# Editing a nanobody against an EfeO-type cupredoxin-like protein

The target is an EfeO-type cupredoxin-like domain-containing protein from Chromobacteriaceae.

Target sequence: MRTLLASALMVFAVSSYAADADSFTLNLTDKGFEPASLEVPAGKPFKVMVNNQTKKTAEFESKQLHKEKVVAAGKSVSVSFAALKAGTYNFVDEYNEDKAKGTIVAK

Starting nanobody, numbered sequentially along the chain: EVQLVESGGGLVQPGRSLTLSCAASGFTITDYIMGWYRQAPGKQRELVAAIRGDETLYADSVKGRFTISRDNAKNSIYLQMNSLRPEDTALYYCAAQNIKTGRLYWGQGTQVTVSS

Predicted starting complex, target first:
Amino acid sequence: MRTLLASALMVFAVSSYAADADSFTLNLTDKGFEPASLEVPAGKPFKVMVNNQTKKTAEFESKQLHKEKVVAAGKSVSVSFAALKAGTYNFVDEYNEDKAKGTIVAK
Amino acid sequence: EVQLVESGGGLVQPGRSLTLSCAASGFTITDYIMGWYRQAPGKQRELVAAIRGDETLYADSVKGRFTISRDNAKNSIYLQMNSLRPEDTALYYCAAQNIKTGRLYWGQGTQVTVSS
Repeated sequence: MRTLLASALMVFAVSSYAADADSFTLNLTDKGFEPASLEVPAGKPFKVMVNNQTKKTAEFESKQLHKEKVVAAGKSVSVSFAALKAGTYNFVDEYNEDKAKGTIVAK
Repeated sequence: EVQLVESGGGLVQPGRSLTLSCAASGFTITDYIMGWYRQAPGKQRELVAAIRGDETLYADSVKGRFTISRDNAKNSIYLQMNSLRPEDTALYYCAAQNIKTGRLYWGQGTQVTVSS
């Protein structure tokens, strides 16, 4: 009897909603990123879903944040970020920097 | 509060069809990019279909088989899934994207399992 009650408490740790608490999206289009300025809460970890809506392979890159992820044409990737200090952080599509760039603004 | 509630998932045989529904509350779906994402075990969550106004977008793996639609009167979106394959097995999430902020809201998901 004693051991079965401890197992029921383990079910309490269902954090199924935690995956979307601090989720954001960047859509990469033929015209660049939408939005071009992504506002996130400073001091909290977050995730960005990068959706490549173009017909070309792209590379989401932020040198300031030490992030780079290749996103195949028509595919999505999730990029995880640690908590940021308040500030503005640049990102680009490394394969199309002149047209596809933007900022993450932590406030 | 933004709330998204999915329904219509289940166990189906390959080649069969399912329709997923997502009822939205706390906002008007016409003001957002609405979409369906899916996540298979051990895989990253990926965009399956999106709708903004009259424009639709589909992942290449589902083009010609899946159709996203909206019913503004019911504040709901749907995913008609035809010719289902085992590789379509996943937890399917309704999502709403605020265009200005990039904030992405998720439903709890509905399981689709395609197996014989």

All structures and binding effects here come from computed models of the complex, not from measurements.

## Round 1: R52Y, G102M

R52Y with G102M is predicted to weaken binding greatly relative to the starting design, which remains the reference. There, binder Arg52 in CDR2 forms a salt bridge with target Glu34, and Gly102 in CDR3 hydrogen-bonds to target Thr25, backbone to backbone. The variant cannot be placed reliably. Tyrosine lacks the charge and methionine may crowd the backbone pairing, so either could be responsible.

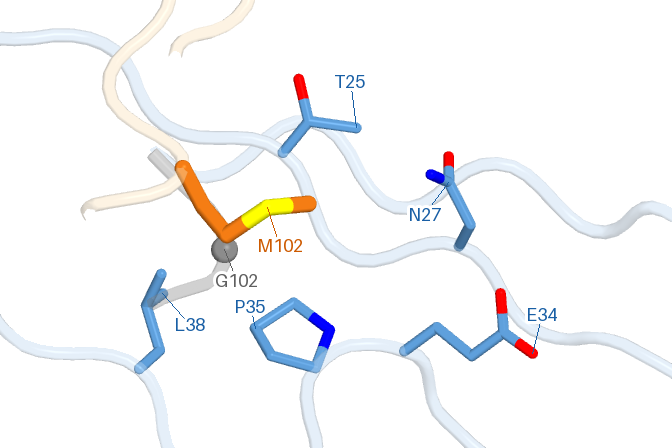
G102M near target Thr25, Glu34 and Pro35, with the old side chain gray, the new one orange and target residues blue. In every panel, a dashed line is a polar contact in that particular model; the text counts only contacts that most of the models share.

## Round 2: I33S, L104F

Together, I33S and L104F are predicted to weaken binding sharply, and both are dropped. Binder Ile33 in CDR1 only grazes target Asn27, whereas Leu104 in CDR3 rests against target Ser23 and Phe24 and shares a backbone hydrogen bond with Ser23. No dependable pose emerges. A rigid ring may fit poorly here, although the smaller serine could also contribute.

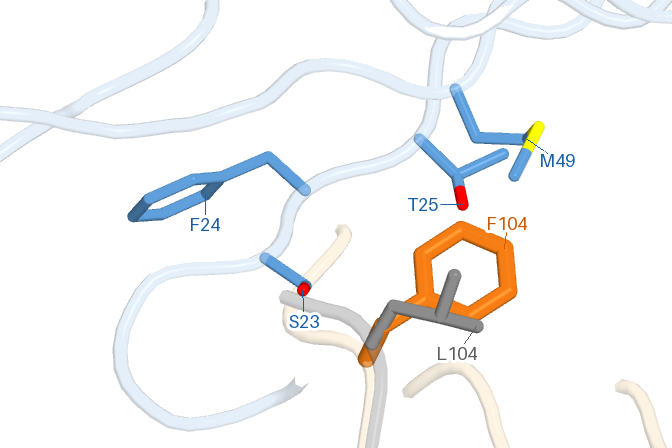
L104F, laid onto the reference pose, with target Ser23, Phe24, Thr25 and Met49.

## Round 3: T30S, D54T, E55Q

The edits T30S, D54T and E55Q leave predicted binding about the same, so the reference stands. None of these binder positions touches the target steadily, before or after, which probably explains why removing negative charge from CDR2 matters so little.

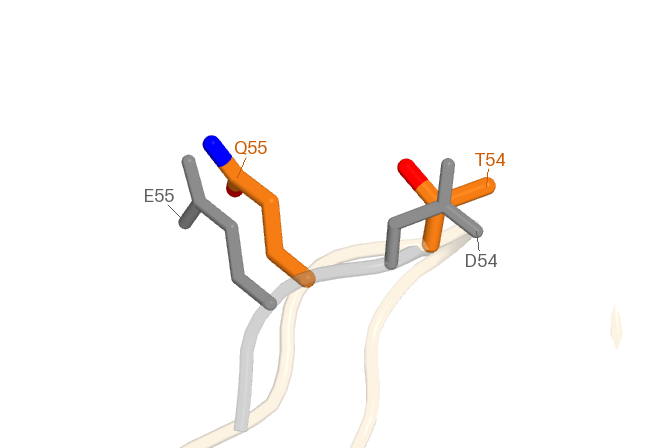
E55Q and D54T, with no target residue close enough to draw.

## Round 4: L57S, G102T, L104F

Combining L57S, G102T and L104F is predicted to weaken binding severely, and the set is discarded. Binder Leu57 in CDR2 lies against target Gln53, and serine offers less surface for that contact. The other edits add bulk where CDR3 pairs with the target backbone. With the variant's placement uncertain, these remain possible causes only.

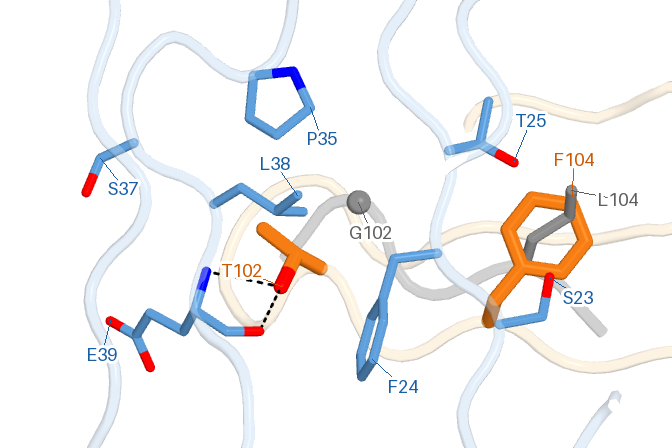
G102T and L104F beside target Ser23, Phe24 and Thr25.

## Round 5: R103V, L104P

For R103V plus L104P, the prediction is much weaker binding, and neither is kept. Binder Arg103 lies along target Asp22 and Phe24, which valine may be too short to cover. Proline has no backbone NH and could disrupt the pairing of binder Leu104 with target Ser23, though the model gives no trustworthy pose to confirm this.

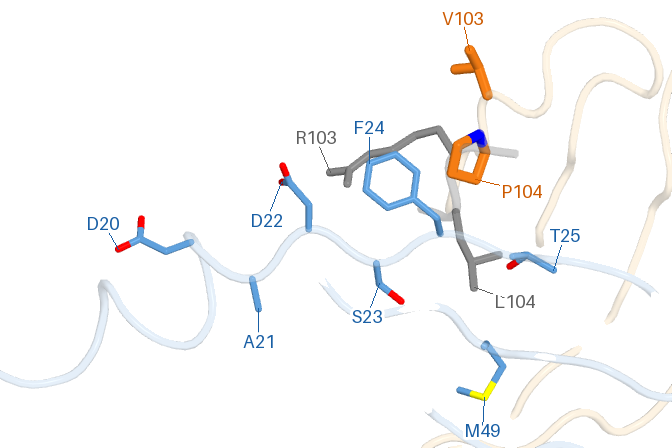
L104P and R103V near target Asp22, Ser23 and Phe24.

## Round 6: I29V, L57N, I99P

Predicted binding holds roughly steady with I29V, L57N and I99P, and the reference is unchanged. Binder position 29 has no stable target contact, and position 99 brushes target Pro35 with either residue. Binder Asn57 retains only a trace of leucine's contact with target Gln53, suggesting that leucine contributes little there.

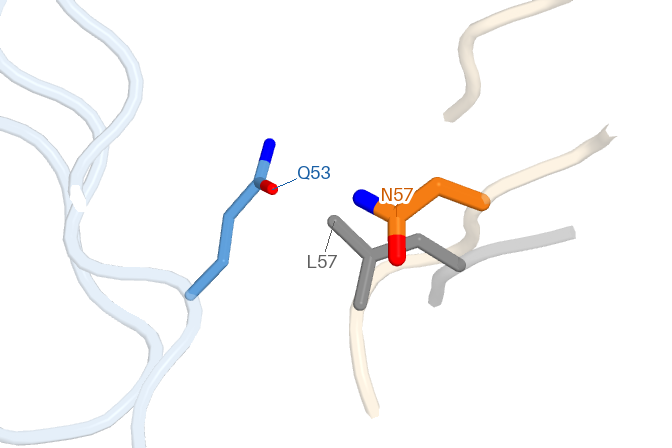
L57N beside target Gln53.

## Round 7: I33T, I99V

I33T and I99V are predicted to weaken binding and are set aside. Binder Ile33 and Ile99 only skim target Asn27 and Pro35, respectively, yet the variant has no well-defined placement. Such light contacts do not explain the loss.

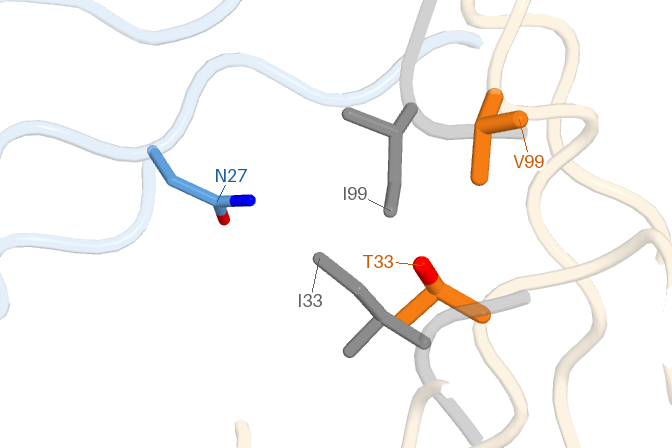
I99V and I33T, shown with target Asn27.

## Round 8: K100M, T101V

Introducing K100M and T101V is predicted to weaken binding, so the reference stays. Binder Lys100 lightly touches target Pro35 and Ser37, while binder Thr101 grazes a patch that includes target Glu39. The new pose is uncertain, but hydrophobic side chains may suit this partly polar edge poorly.

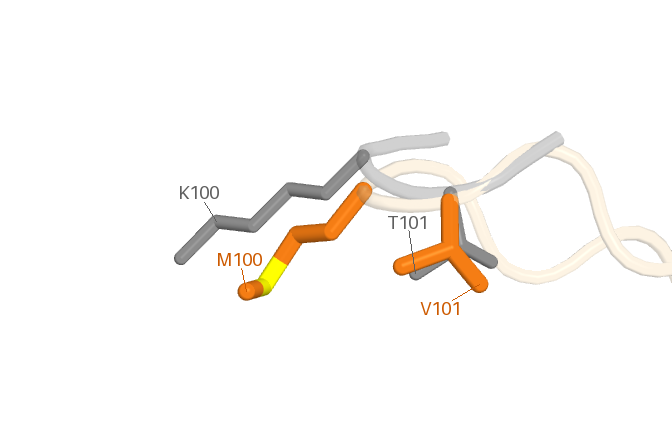
T101V and K100M, with no target residue near enough to appear.

## Round 9: Q97L, R103N

Q97L paired with R103N is predicted to weaken binding greatly, and neither carries forward. Binder Gln97 sits against target Thr25 and hydrogen-bonds to target Asn27, a bond that leucine's side chain cannot make. Asparagine also lacks the reach of binder Arg103 across target Asp22 and Phe24. Either loss might explain why no reliable pose is found.

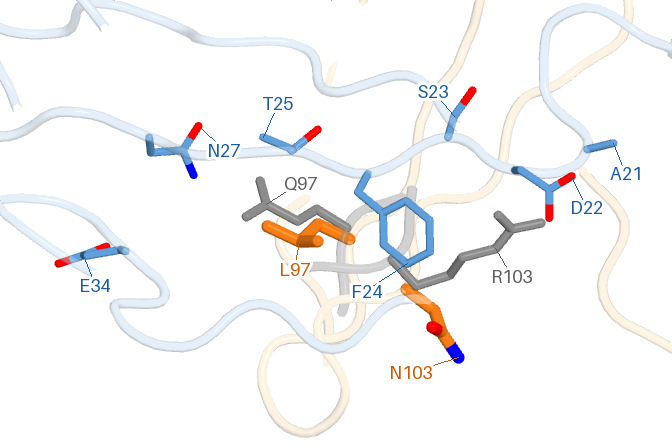
Q97L and R103N, overlaid on the reference pose, with target Asp22, Phe24, Thr25 and Asn27.

## Round 10: R52N, G102R

With R52N and G102R, binding is predicted to weaken, and the pair is dropped. Neutral asparagine cannot replace the salt bridge to target Glu34, and arginine adds bulk where binder Gly102 meets target Thr25. As in round 1, the placement is unresolved and the effects cannot be separated.

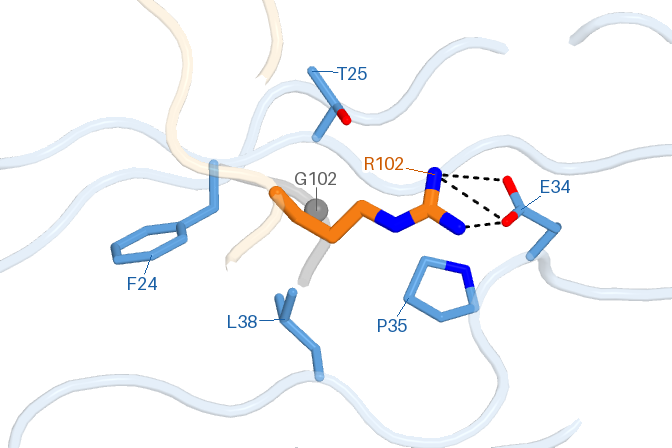
G102R among target Phe24, Thr25, Glu34 and Pro35.

## Round 11: I99P, K100R

I99P and K100R are predicted to strengthen binding, and this variant becomes the reference. Where binder Lys100 only brushes target Pro35 and Ser37, Arg100 forms a salt bridge with target Glu39. Its broad guanidinium group is well suited to a carboxylate. Binder Pro99 still just grazes target Pro35. The bridge is a plausible explanation, but proline may also help by shaping the loop.

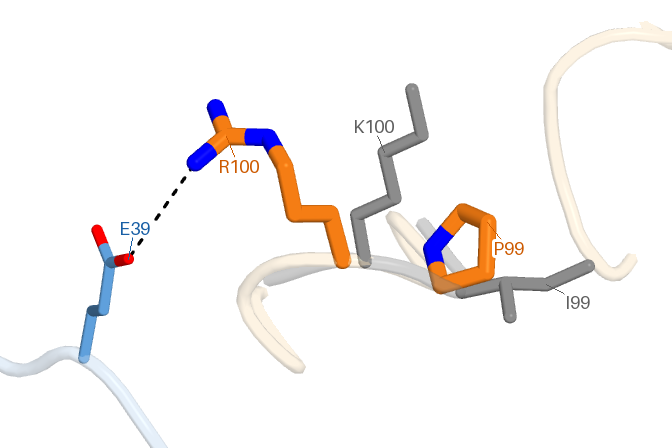
K100R and I99P, shown with target Glu39.

## Round 12: R52K, T101N

Adding R52K and T101N is predicted to weaken binding, and neither is retained. Binder Lys52 keeps the positive charge but loses the bridge to target Glu34, suggesting that arginine's reach and shape matter. In the new reference, binder Thr101 shares a backbone hydrogen bond with target Glu39, whereas Asn101 makes only glancing contacts. Both losses may contribute.

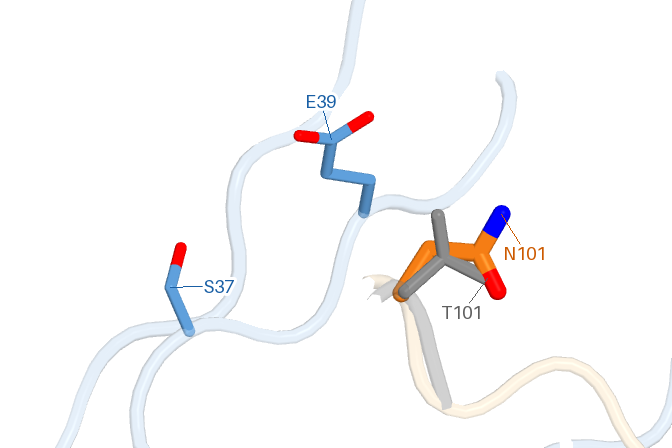
T101N near target Ser37 and Glu39.

## Round 13: T30I, D54G, L57Y

The combination of T30I, D54G and L57Y is predicted to strengthen binding greatly, and all three enter the reference. Binder positions 30 and 54 still make no steady target contact. Binder Tyr57 lies against target Gln53, as leucine does, and its flat ring may offer the amide a better surface. Effects of the other edits on loop shape cannot be excluded.

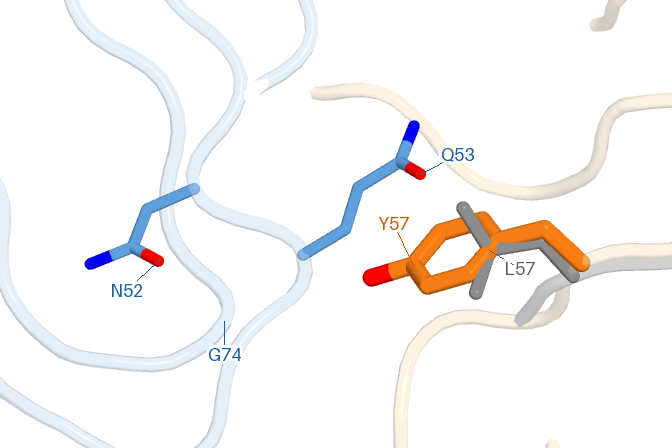
L57Y with target Asn52, Gln53 and Gly74.

## Round 14: Y57K, G102N, R103N

Y57K, G102N and R103N are predicted to weaken binding sharply, leaving the reference in place. By now binder Arg103 forms a salt bridge with target Asp22 in addition to its packing. The edits remove that charge, the ring against target Gln53 and the glycine facing target Thr25. Any of these could underlie the loss of a clear pose.

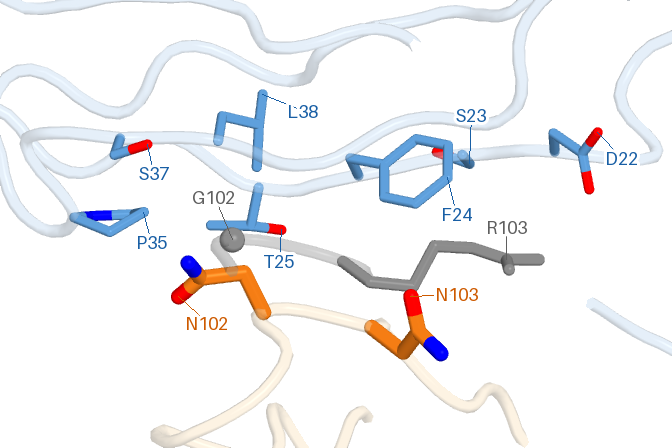
G102N and R103N near target Asp22, Phe24 and Thr25.

## Round 15: Q97R, R100F

Making Q97R and R100F is predicted to weaken binding severely, and both are discarded. Phenylalanine cannot form the salt bridge that binder Arg100 makes with target Glu39. Arginine may be too long for the site of binder Gln97 beside target Thr25 and Asn27, although the modelled complex is too uncertain to tell.

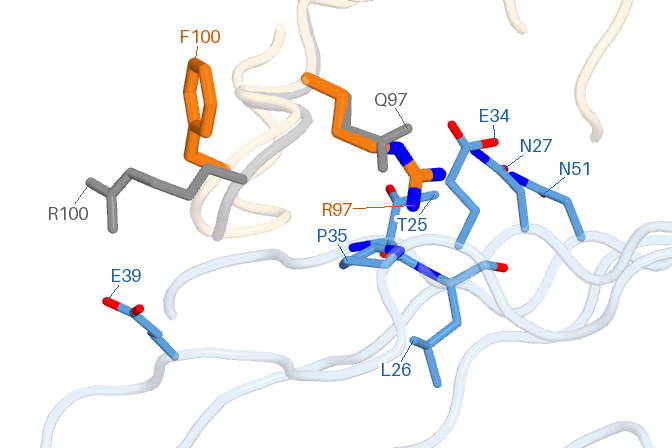
Q97R and R100F, placed on the reference pose, with target Thr25, Asn27 and Glu39.

## Round 16: R52K, Y57L, R103Q

R52K, Y57L and R103Q give much weaker predicted binding and are not adopted. The binder no longer docks convincingly. Although the arginine replacements look mild, lysine fails to hold target Glu34 in round 12, and glutamine has no charge for target Asp22. Leucine also gives up the ring beside target Gln53, so several losses may add together.

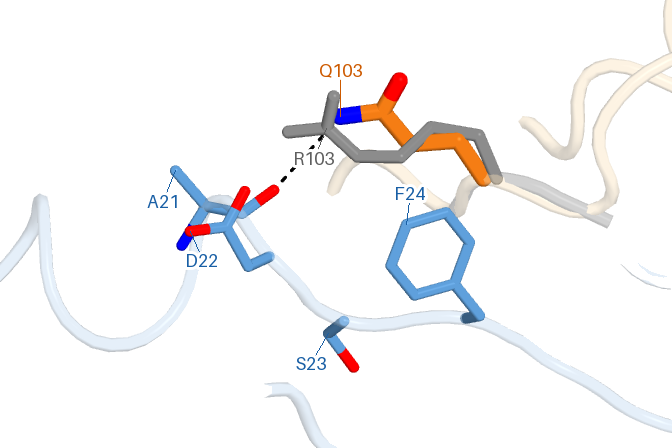
R103Q beside target Asp22, Ser23 and Phe24.

## Round 17: Y57M, R103H

Under Y57M and R103H, binding is predicted to weaken greatly, and the reference holds. Methionine replaces the flat ring at target Gln53 with a flexible chain. Histidine is shorter than arginine and mostly neutral, so it is probably a poorer partner for target Asp22. The new contacts cannot be assigned reliably.

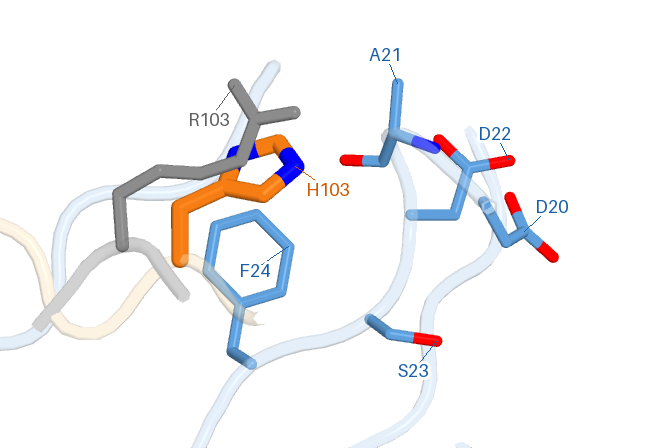
R103H near target Asp20, Asp22 and Phe24.

## Round 18: R103G, L104I

R103G with L104I is predicted to weaken binding by a wide margin, and neither is kept. Binder Gly103 loses the bridge to target Asp22 and only skims target Ser23 and Phe24. Binder Ile104 keeps its packing but loses the backbone bond to Ser23. The pose shifts: binder Gln97 gains a hydrogen bond to the backbone of target Thr25, while binder Arg100 loses its bridge to target Glu39. Local edits can thus disturb contacts elsewhere.

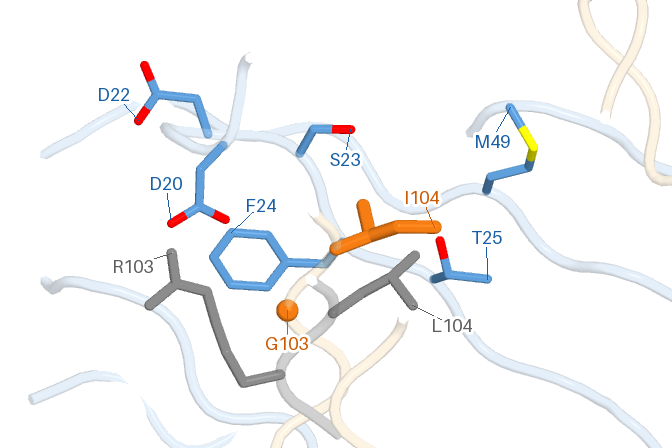
L104I and R103G with target Asp22, Ser23, Phe24 and Thr25.

## Round 19: E55S, L104M

E55S and L104M are predicted to strengthen binding, and both join the reference. Binder position 55 still has no steady target contact. Binder Met104 preserves leucine's backbone bond to target Ser23 and its packing against Ser23, Phe24 and Thr25, while binder Gln97 gains a hydrogen bond to the Thr25 backbone. Unbranched methionine may let CDR3 settle more closely, though neither edit is tested alone.

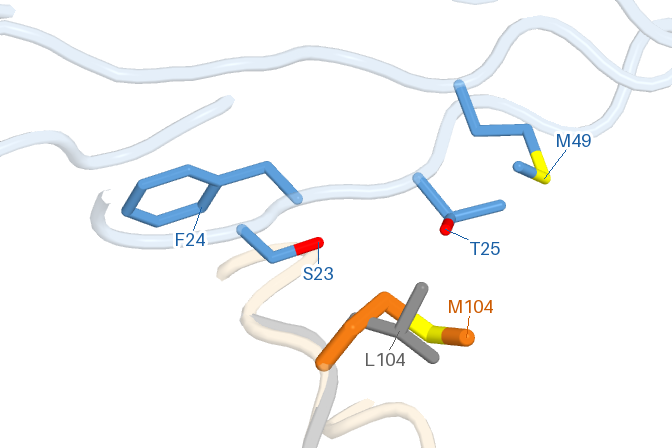
L104M with target Ser23, Phe24, Thr25 and Met49.

## The final design

The round 19 variant is the best overall. It carries T30I, D54G, E55S, L57Y, I99P, K100R and L104M, which together are predicted to strengthen binding greatly over the start, and its interface is modelled with confidence.

Final sequence: EVQLVESGGGLVQPGRSLTLSCAASGFTIIDYIMGWYRQAPGKQRELVAAIRGGSTYYADSVKGRFTISRDNAKNSIYLQMNSLRPEDTALYYCAAQNPRTGRMYWGQGTQVTVSS

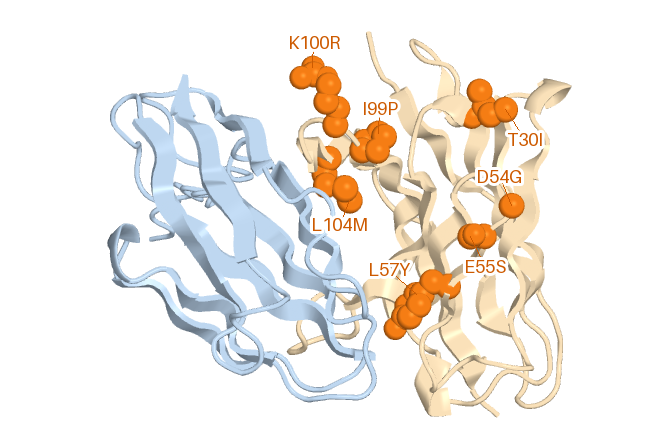
The final complex, with the target pale blue, the binder pale orange and side chains that differ from the start as orange spheres.

## What this target wants from a binder

The predictions favor a CDR3 that pairs with the target backbone: binder Thr101 with target Glu39, Gly102 with target Thr25, and Met104 with target Ser23. The preferred residues are a small polar one at 101, glycine at 102 and a flexible hydrophobic one at 104, with binder Gln97 supplying hydrogen bonds to target Thr25 and Asn27.

Around this pairing, the models favor arginine at binder positions 52, 100 and 103, facing target Glu34, Glu39 and Asp22, respectively. Tyrosine at binder position 57, against target Gln53, belongs to the set of edits with the largest predicted gain.

The unedited framework also contributes contacts. Binder Tyr37, Arg45 and Trp106 cover target Met49, binder Leu47 meets target Asn51, Gln53 and Ser76, and binder Glu46 bridges to target Lys75. Binder Lys63 lies near target Lys55, a possible repulsion that remains untested.

The predictions argue against replacing those CDR arginines or Gln97, enlarging Gly102, or putting phenylalanine, proline or isoleucine at binder position 104. Variants that alter binder Ile33 or Thr101 also fare worse, while positions 30, 54 and 55 tolerate change. Because every round combines edits, each preference at a single position is an inference.